Client: A phenylalanine on a strand, beside a partly hydrophobic helix, marks this site on a bacterial sensory box histidine kinase/response regulator.

The target is: MPNKPLKIMLIDDEDIVGKRLKPALEKTGDLVETFQDGEQALARFNEMPFDIVVTDIRMEKMDGIEILEKVLARSSTTKVIIITGYATVEIAREALSKGAFDFIAKPFKPVDLREIIKRASKELGC

The starting nanobody is: QVQLQESGGGLVQPGGSLRLSCAASGFIFHIILESWVRQAPGEGREWVSVISVSSGSKYYVDSVKGRFTIARDNVKNTLYLLMDSLKSDDTAVYYCAKLERKKGGKTKEYWGQGTQVTVSS

Folding the sequences together gives this model.
């Protein structure tokens, strides 16, 4: 368990995803803010730094590749994790080559995402 | 210079099985994604399957789901594609690819030479 809570941004246009994941990710003391709108998420990101951004790759108004690019343009230390429901292999590979830390395919259990976050947090502390 | 080499291709009848292997000539640090890609004559490349090295998550294009399995042997450091219930539409040159994340966050992609798979009666 890290000495300091992580600040985690969670972006998914499906309300139920945020409602399920937020309490699961907060169990260890981390701070989670959820968003269904990419523009609102990026506006919040500009107000304060986040350690981890978890974003769905396909959303109605703004896709996760755009979010990845804009987050990394602002912060070189933030780790971005991509959630993918329709695994277009090419899109997931594109995200990784553009600097995403990792991806996870739906359906997944919240513990699986927490393990990826744990690996990402080790790179932040180093 | 690290090179990838596929093996295990060949001629097989419809309904048959093959196991493709991909070996590297040396060590590649920080591989993050491993892939199988195929290309039939006159067609574009099709990404058949990928595996995330970190999470173990696996993806398959719809046309091969339930028939193909991507697997990794960590002891031998070898990537496999197990192909069952082969169809004529699976005829292609199959390539392995590995994506390395370098220091500073940049990536480099390594490609194999390809192995021919032919499904014919």

Consultant: Every structure here, and every gain, loss or tie, is computed rather than measured. Numbering runs sequentially along each chain, not by an antibody scheme. The phenylalanine is target F103, contacted by binder L33, S52 and Y59. The target's helix presents V89, R93 and L96, while its D102 and R119 offer polar partners. Each variant is compared with the working design, the best so far.

Client: Is S55->T + S57->E + K106->P a gain-of-affinity change?

Consultant: No, predicted affinity falls. Binder S55 originally rests against target I116, S57 grazes the F103 strand, and K106 has no steady partner. The variant cannot be placed reliably, so its contacts offer no explanation.

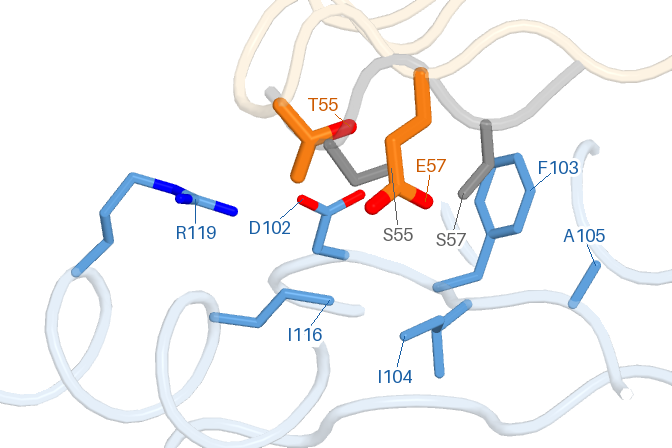
S55->T + S57->E near target F103 and I116, with old side chains gray, new ones orange and target residues blue. Here and below, any dashes link polar atoms that lie close in one sampled model; a bond that most other predictions lack is treated as absent in the text.

Client: Does I32->V impair binding?

Consultant: No, predicted binding is left intact. Shortening this CDR1 side chain loses its contact with target L96, which suggests that contact is dispensable. With no gain, the working design stays.

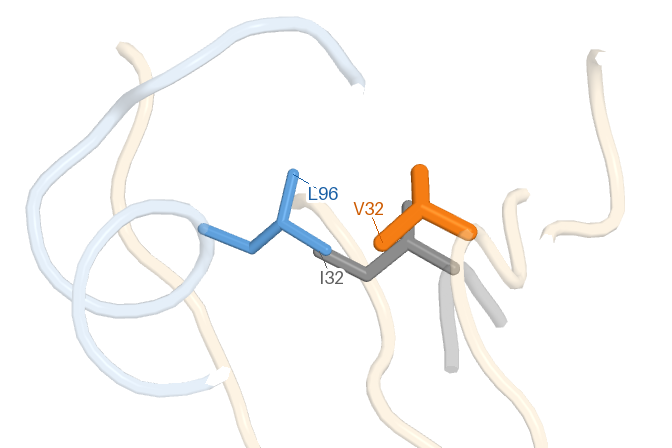
I32->V beside target L96.

Client: Up, down, or flat: binding after S54->N + T107->D?

Consultant: Down, by prediction. Binder S54 starts out hydrogen-bonded to target D102 and R119, and T107 lies against target S97. No dependable pose emerges. Disturbing the serine's bonds could be the cost, but so could adding a charge to CDR3.

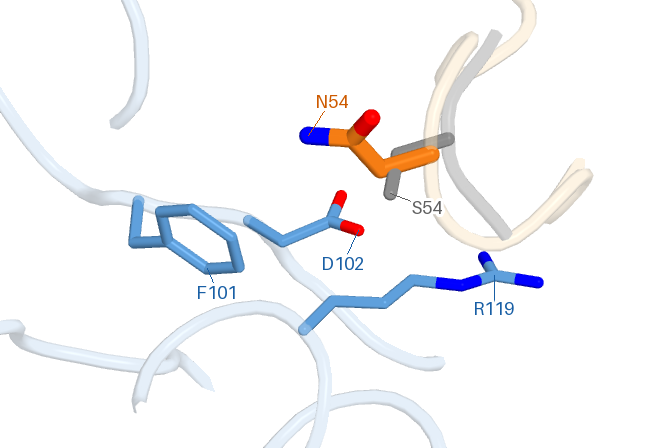
S54->N near target F101, D102 and R119.

Client: How would I32->L + S55->T + T107->N change engagement with the target?

Consultant: It leaves modelled engagement unchanged. Binder L32 leaves target L96, T55 still meets target I116, and N107 hydrogen-bonds to the backbone of L96. Binder R101 trades its backbone bonds to target L96 and A100 for packing on F101 and a salt bridge with E123. These exchanges may cancel, and none is kept.

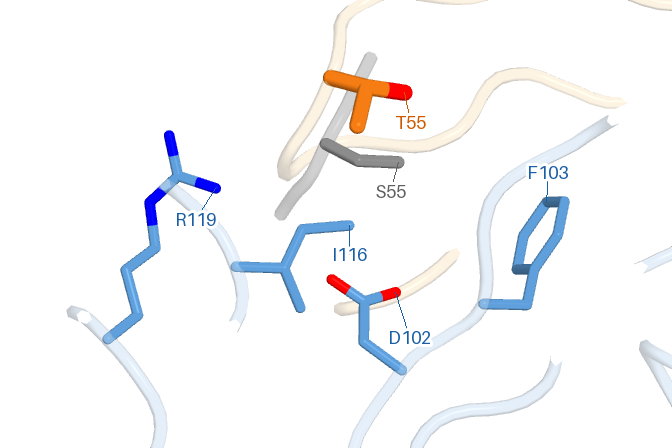
S55->T near target I116 and R119.

Client: Would K102->L make the binder better?

Consultant: Probably not; the prediction looks unchanged. Neither side chain at this CDR3 position makes lasting contact, so the added hydrophobic surface apparently has nothing to cover.

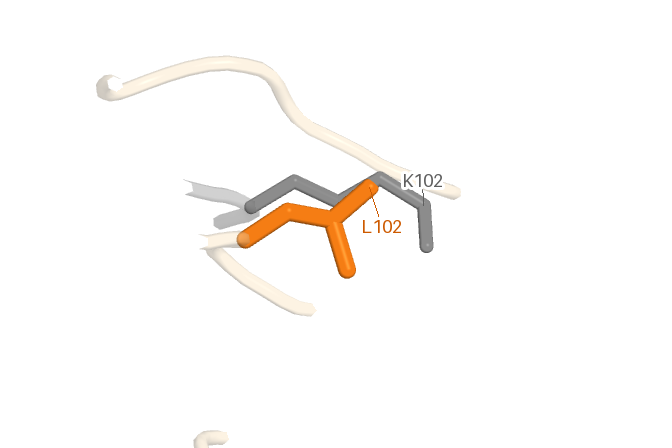
K102->L, with no target residue close enough to draw.

Client: Is V50->F + S55->R a gain-of-affinity pair?

Consultant: No, it reduces predicted affinity. These small CDR2 residues originally touch target V89 and I116, respectively. Bulkier replacements might crowd the interface, but the variant's placement is too uncertain to tell.

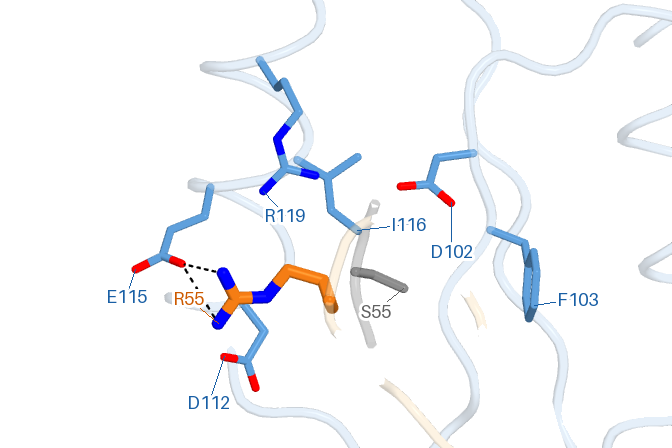
S55->R near target E115, I116 and R119.

Client: Does S52->L impair binding?

Consultant: No, it improves predicted binding and enters the working design. The CDR2 serine hydrogen-bonds to target D102 and touches F103. Leucine gives up that bond and packs against both target L96 and F103. The pose shifts, separating binder L33 from target F103 and binder S55 from target I116. Bridging the hydrophobic side chains of helix and strand plausibly outweighs those losses.

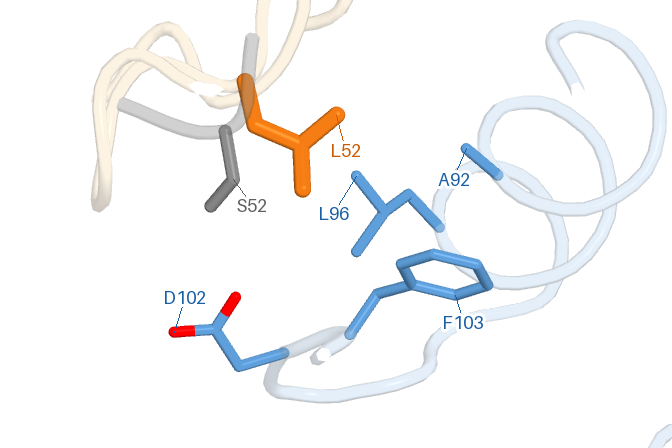
S52->L among target L96, D102 and F103.

Client: Up, down, or flat after S54->P + L99->T + R101->K?

Consultant: Down, in the model. Binder position 54 loses its hydrogen bond to target D102, and position 99 loses target L96. Binder R101 bonds to the backbone of target A100 and F101, whereas lysine only brushes G99. Three attachments weaken together, so the blame cannot be divided.

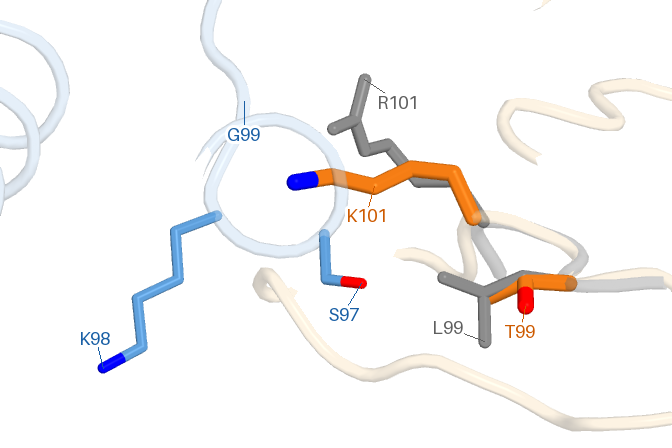
R101->K + L99->T near target S97, K98 and G99, with the old binder laid onto the new pose.

Client: How would L52->K + Y59->L change engagement?

Consultant: Predicted engagement stays about level. Binder K52 keeps packing against target F103, bonds to its backbone and forms a salt bridge with D102, but approaches the like-charged R119. Binder L59 covers target F103 and A105, where tyrosine spans A87, T88, V89 and F103. Elsewhere, framework contacts appear, while binder S54 loses its bond to D102. Gains and losses seem to balance, and the working design stays.

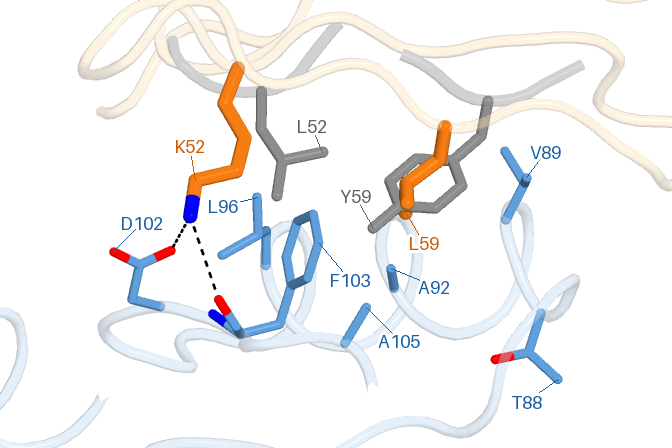
Y59->L + L52->K near target V89, D102, F103 and A105.

Client: Would V50->M + S54->R + L99->W make the binder better?

Consultant: Probably not; it is predicted to be worse. Binder M50 retains target V89, R54 swaps the hydrogen bond to target D102 for a salt bridge with E123, and W99 spreads over target R93, L96 and S97. However, binder L33 loses R93, and R101 loses its backbone bond to target F101. The larger side chains may displace more useful contacts than they add.

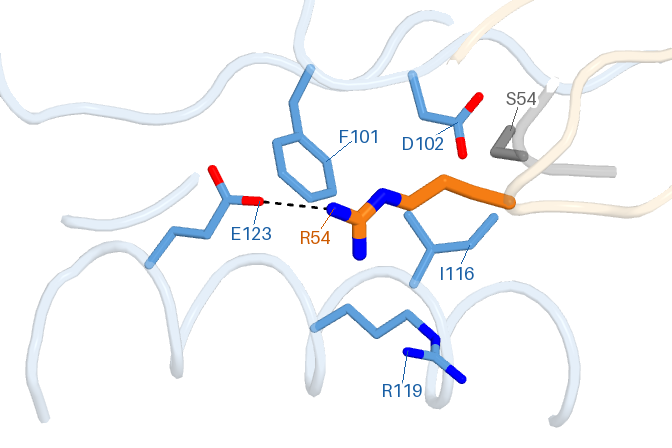
S54->R near target F101, D102 and E123.

Client: Is R101->I a gain-of-affinity substitution?

Consultant: No, predicted affinity drops sharply. This CDR3 arginine lies against target F101 and hydrogen-bonds to the backbone of A100 and F101. With isoleucine, no credible pose remains. Its short, branched side chain cannot donate hydrogen bonds, which suggests arginine's reach and polar tip anchor the loop.

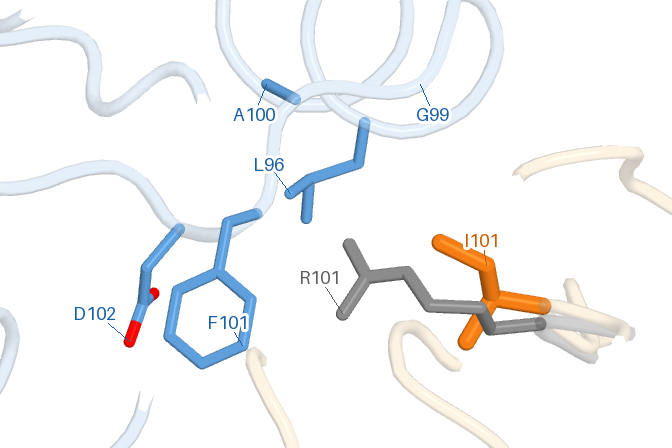
R101->I near target A100 and F101, with the variant laid onto the earlier design's pose.

Client: Does L33->F + L52->F + E109->R impair binding?

Consultant: Yes, predicted binding is severely impaired. Both binder leucines contact target L96, and E109 sits near target R93. Two rings could overfill that space, and arginine could repel R93, but without a reliable pose both ideas are conjecture.

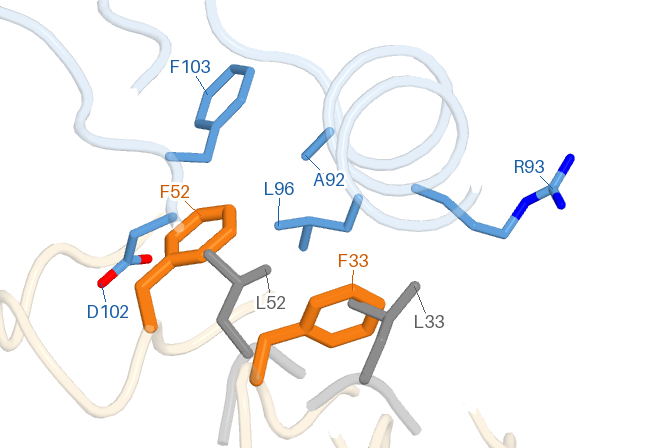
L52->F + L33->F near target R93, L96 and F103.

Client: Up, down, or flat: binding after Y59->W?

Consultant: Far down, as computed. The CDR2 tyrosine covers target A87, T88, V89 and F103, while tryptophan keeps only V89. A new contact between binder W47 and target E90 does not compensate. The larger ring system apparently fits this surface poorly, even though it is aromatic too.

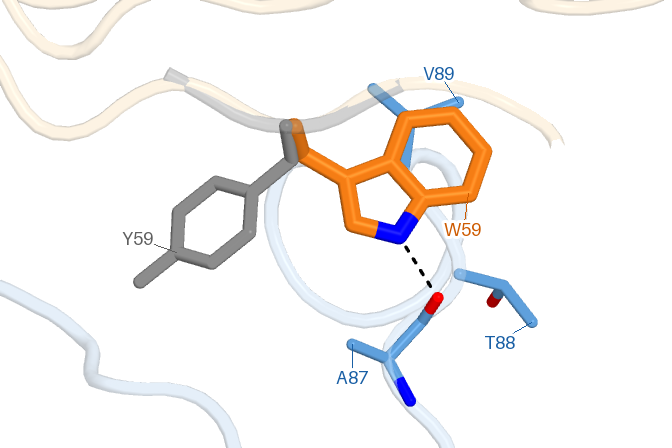
Y59->W near target A87, T88 and V89, with the old binder laid onto the new pose.

Client: How would T107->P + E109->T change engagement?

Consultant: It strengthens predicted engagement, and both mutations join the working design. Binder T107 only skims target L96 and S97, whereas proline settles against G99. Binder position 109 gives up a marginal contact with target R93. Proline may stiffen CDR3 and fit closely where glycine leaves room, although neither mutation is tested alone.

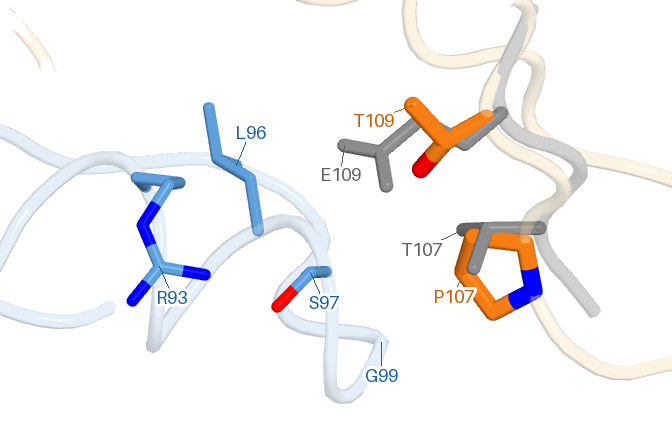
T107->P + E109->T near target R93, L96, S97 and G99.

Client: Would I31->V + I32->V + K106->P make the binder better?

Consultant: Probably, yes. The prediction improves, and all three are carried forward. The contacts do not explain why: binder positions 31 and 106 have no steady partner before or after, and V32 loosens its hold on target L96. I32->V alone is neutral in the starting design. An effect on loop shape is possible.

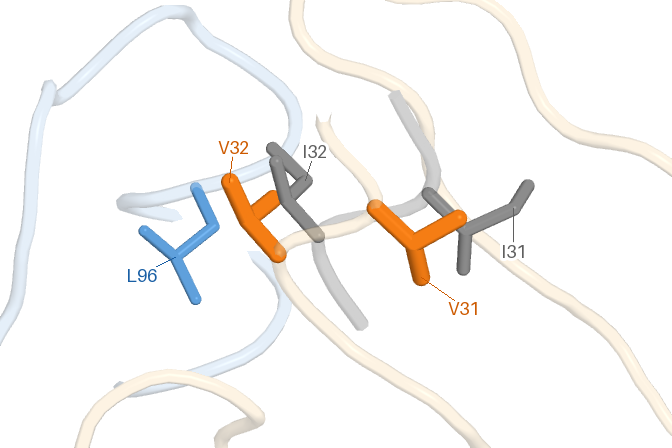
I32->V + I31->V near target L96.

Client: Is V50->M + Y59->R + L99->N a gain-of-affinity combination?

Consultant: No, it greatly reduces predicted affinity. Binder V50 and Y59 originally cover target V89, with Y59 also reaching F103, while binder L99 covers target L96 and S97. The variant has no trustworthy pose. Putting arginine and asparagine against hydrophobic surfaces is a plausible cause, though no single mutation is isolated.

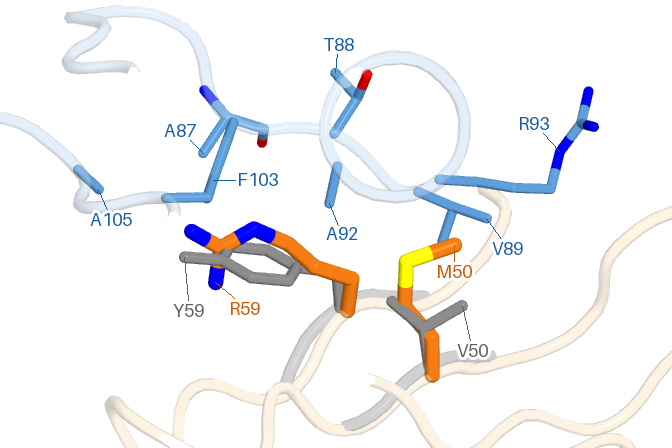
Y59->R + V50->M near target A87, V89 and F103.

Client: Does S54->G impair binding?

Consultant: Yes, modelled binding is impaired. Glycine loses the serine's hydrogen bond to target D102 and only grazes R119. Binder V61 also loses contact with target V89. The missing hydroxyl probably matters, and glycine may loosen CDR2 as well.

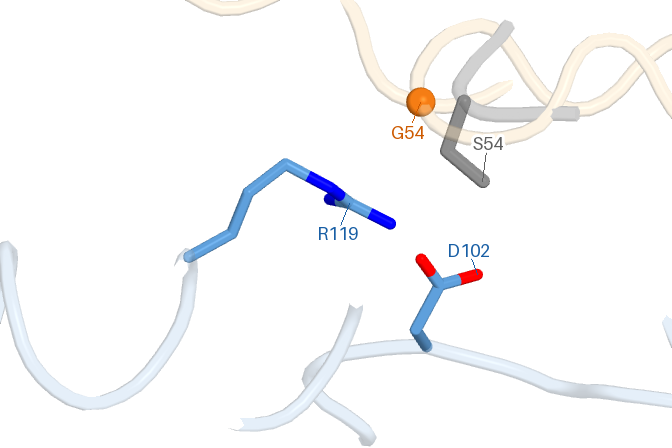
S54->G near target D102 and R119.

Client: Which design comes out best overall?

Consultant: The one carrying I31->V + I32->V + S52->L + K106->P + T107->P + E109->T. It is predicted to be far better than the start, with moderate confidence in its interface.

Its sequence is: QVQLQESGGGLVQPGGSLRLSCAASGFIFHVVLESWVRQAPGEGREWVSVILVSSGSKYYVDSVKGRFTIARDNVKNTLYLLMDSLKSDDTAVYYCAKLERKKGGPPKTYWGQGTQVTVSS

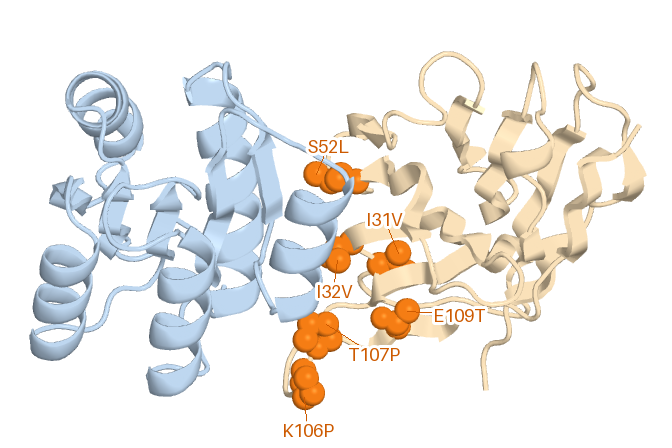
The final complex, with the target pale blue, the binder pale orange and side chains that differ from the start as orange spheres.

Client: What does this target want from a binder?

Consultant: The predictions favor well-fitted hydrophobic cover. Binder L33 and L99 meet target L96, V50 and V61 meet V89, and W47 lies against R93. Over target F103, binder position 52 does better with leucine than serine, and position 59 does far better with tyrosine than tryptophan. Lysine at 52 paired with leucine at 59 is a comparable alternative.

Around that patch, they favor two polar anchors: the small hydroxyl of binder S54 for target D102, and the long side chain of binder R101 for the backbone of target F101 and the charge of E123. The CDR3 prolines are worth keeping with their companion mutations, though their individual contributions are unknown.

The predictions argue against removing either anchor or enlarging the ring at binder position 59. More tentatively, since those mutations come in groups, they discourage piling bulky residues onto the interface or making binder position 99 small and polar.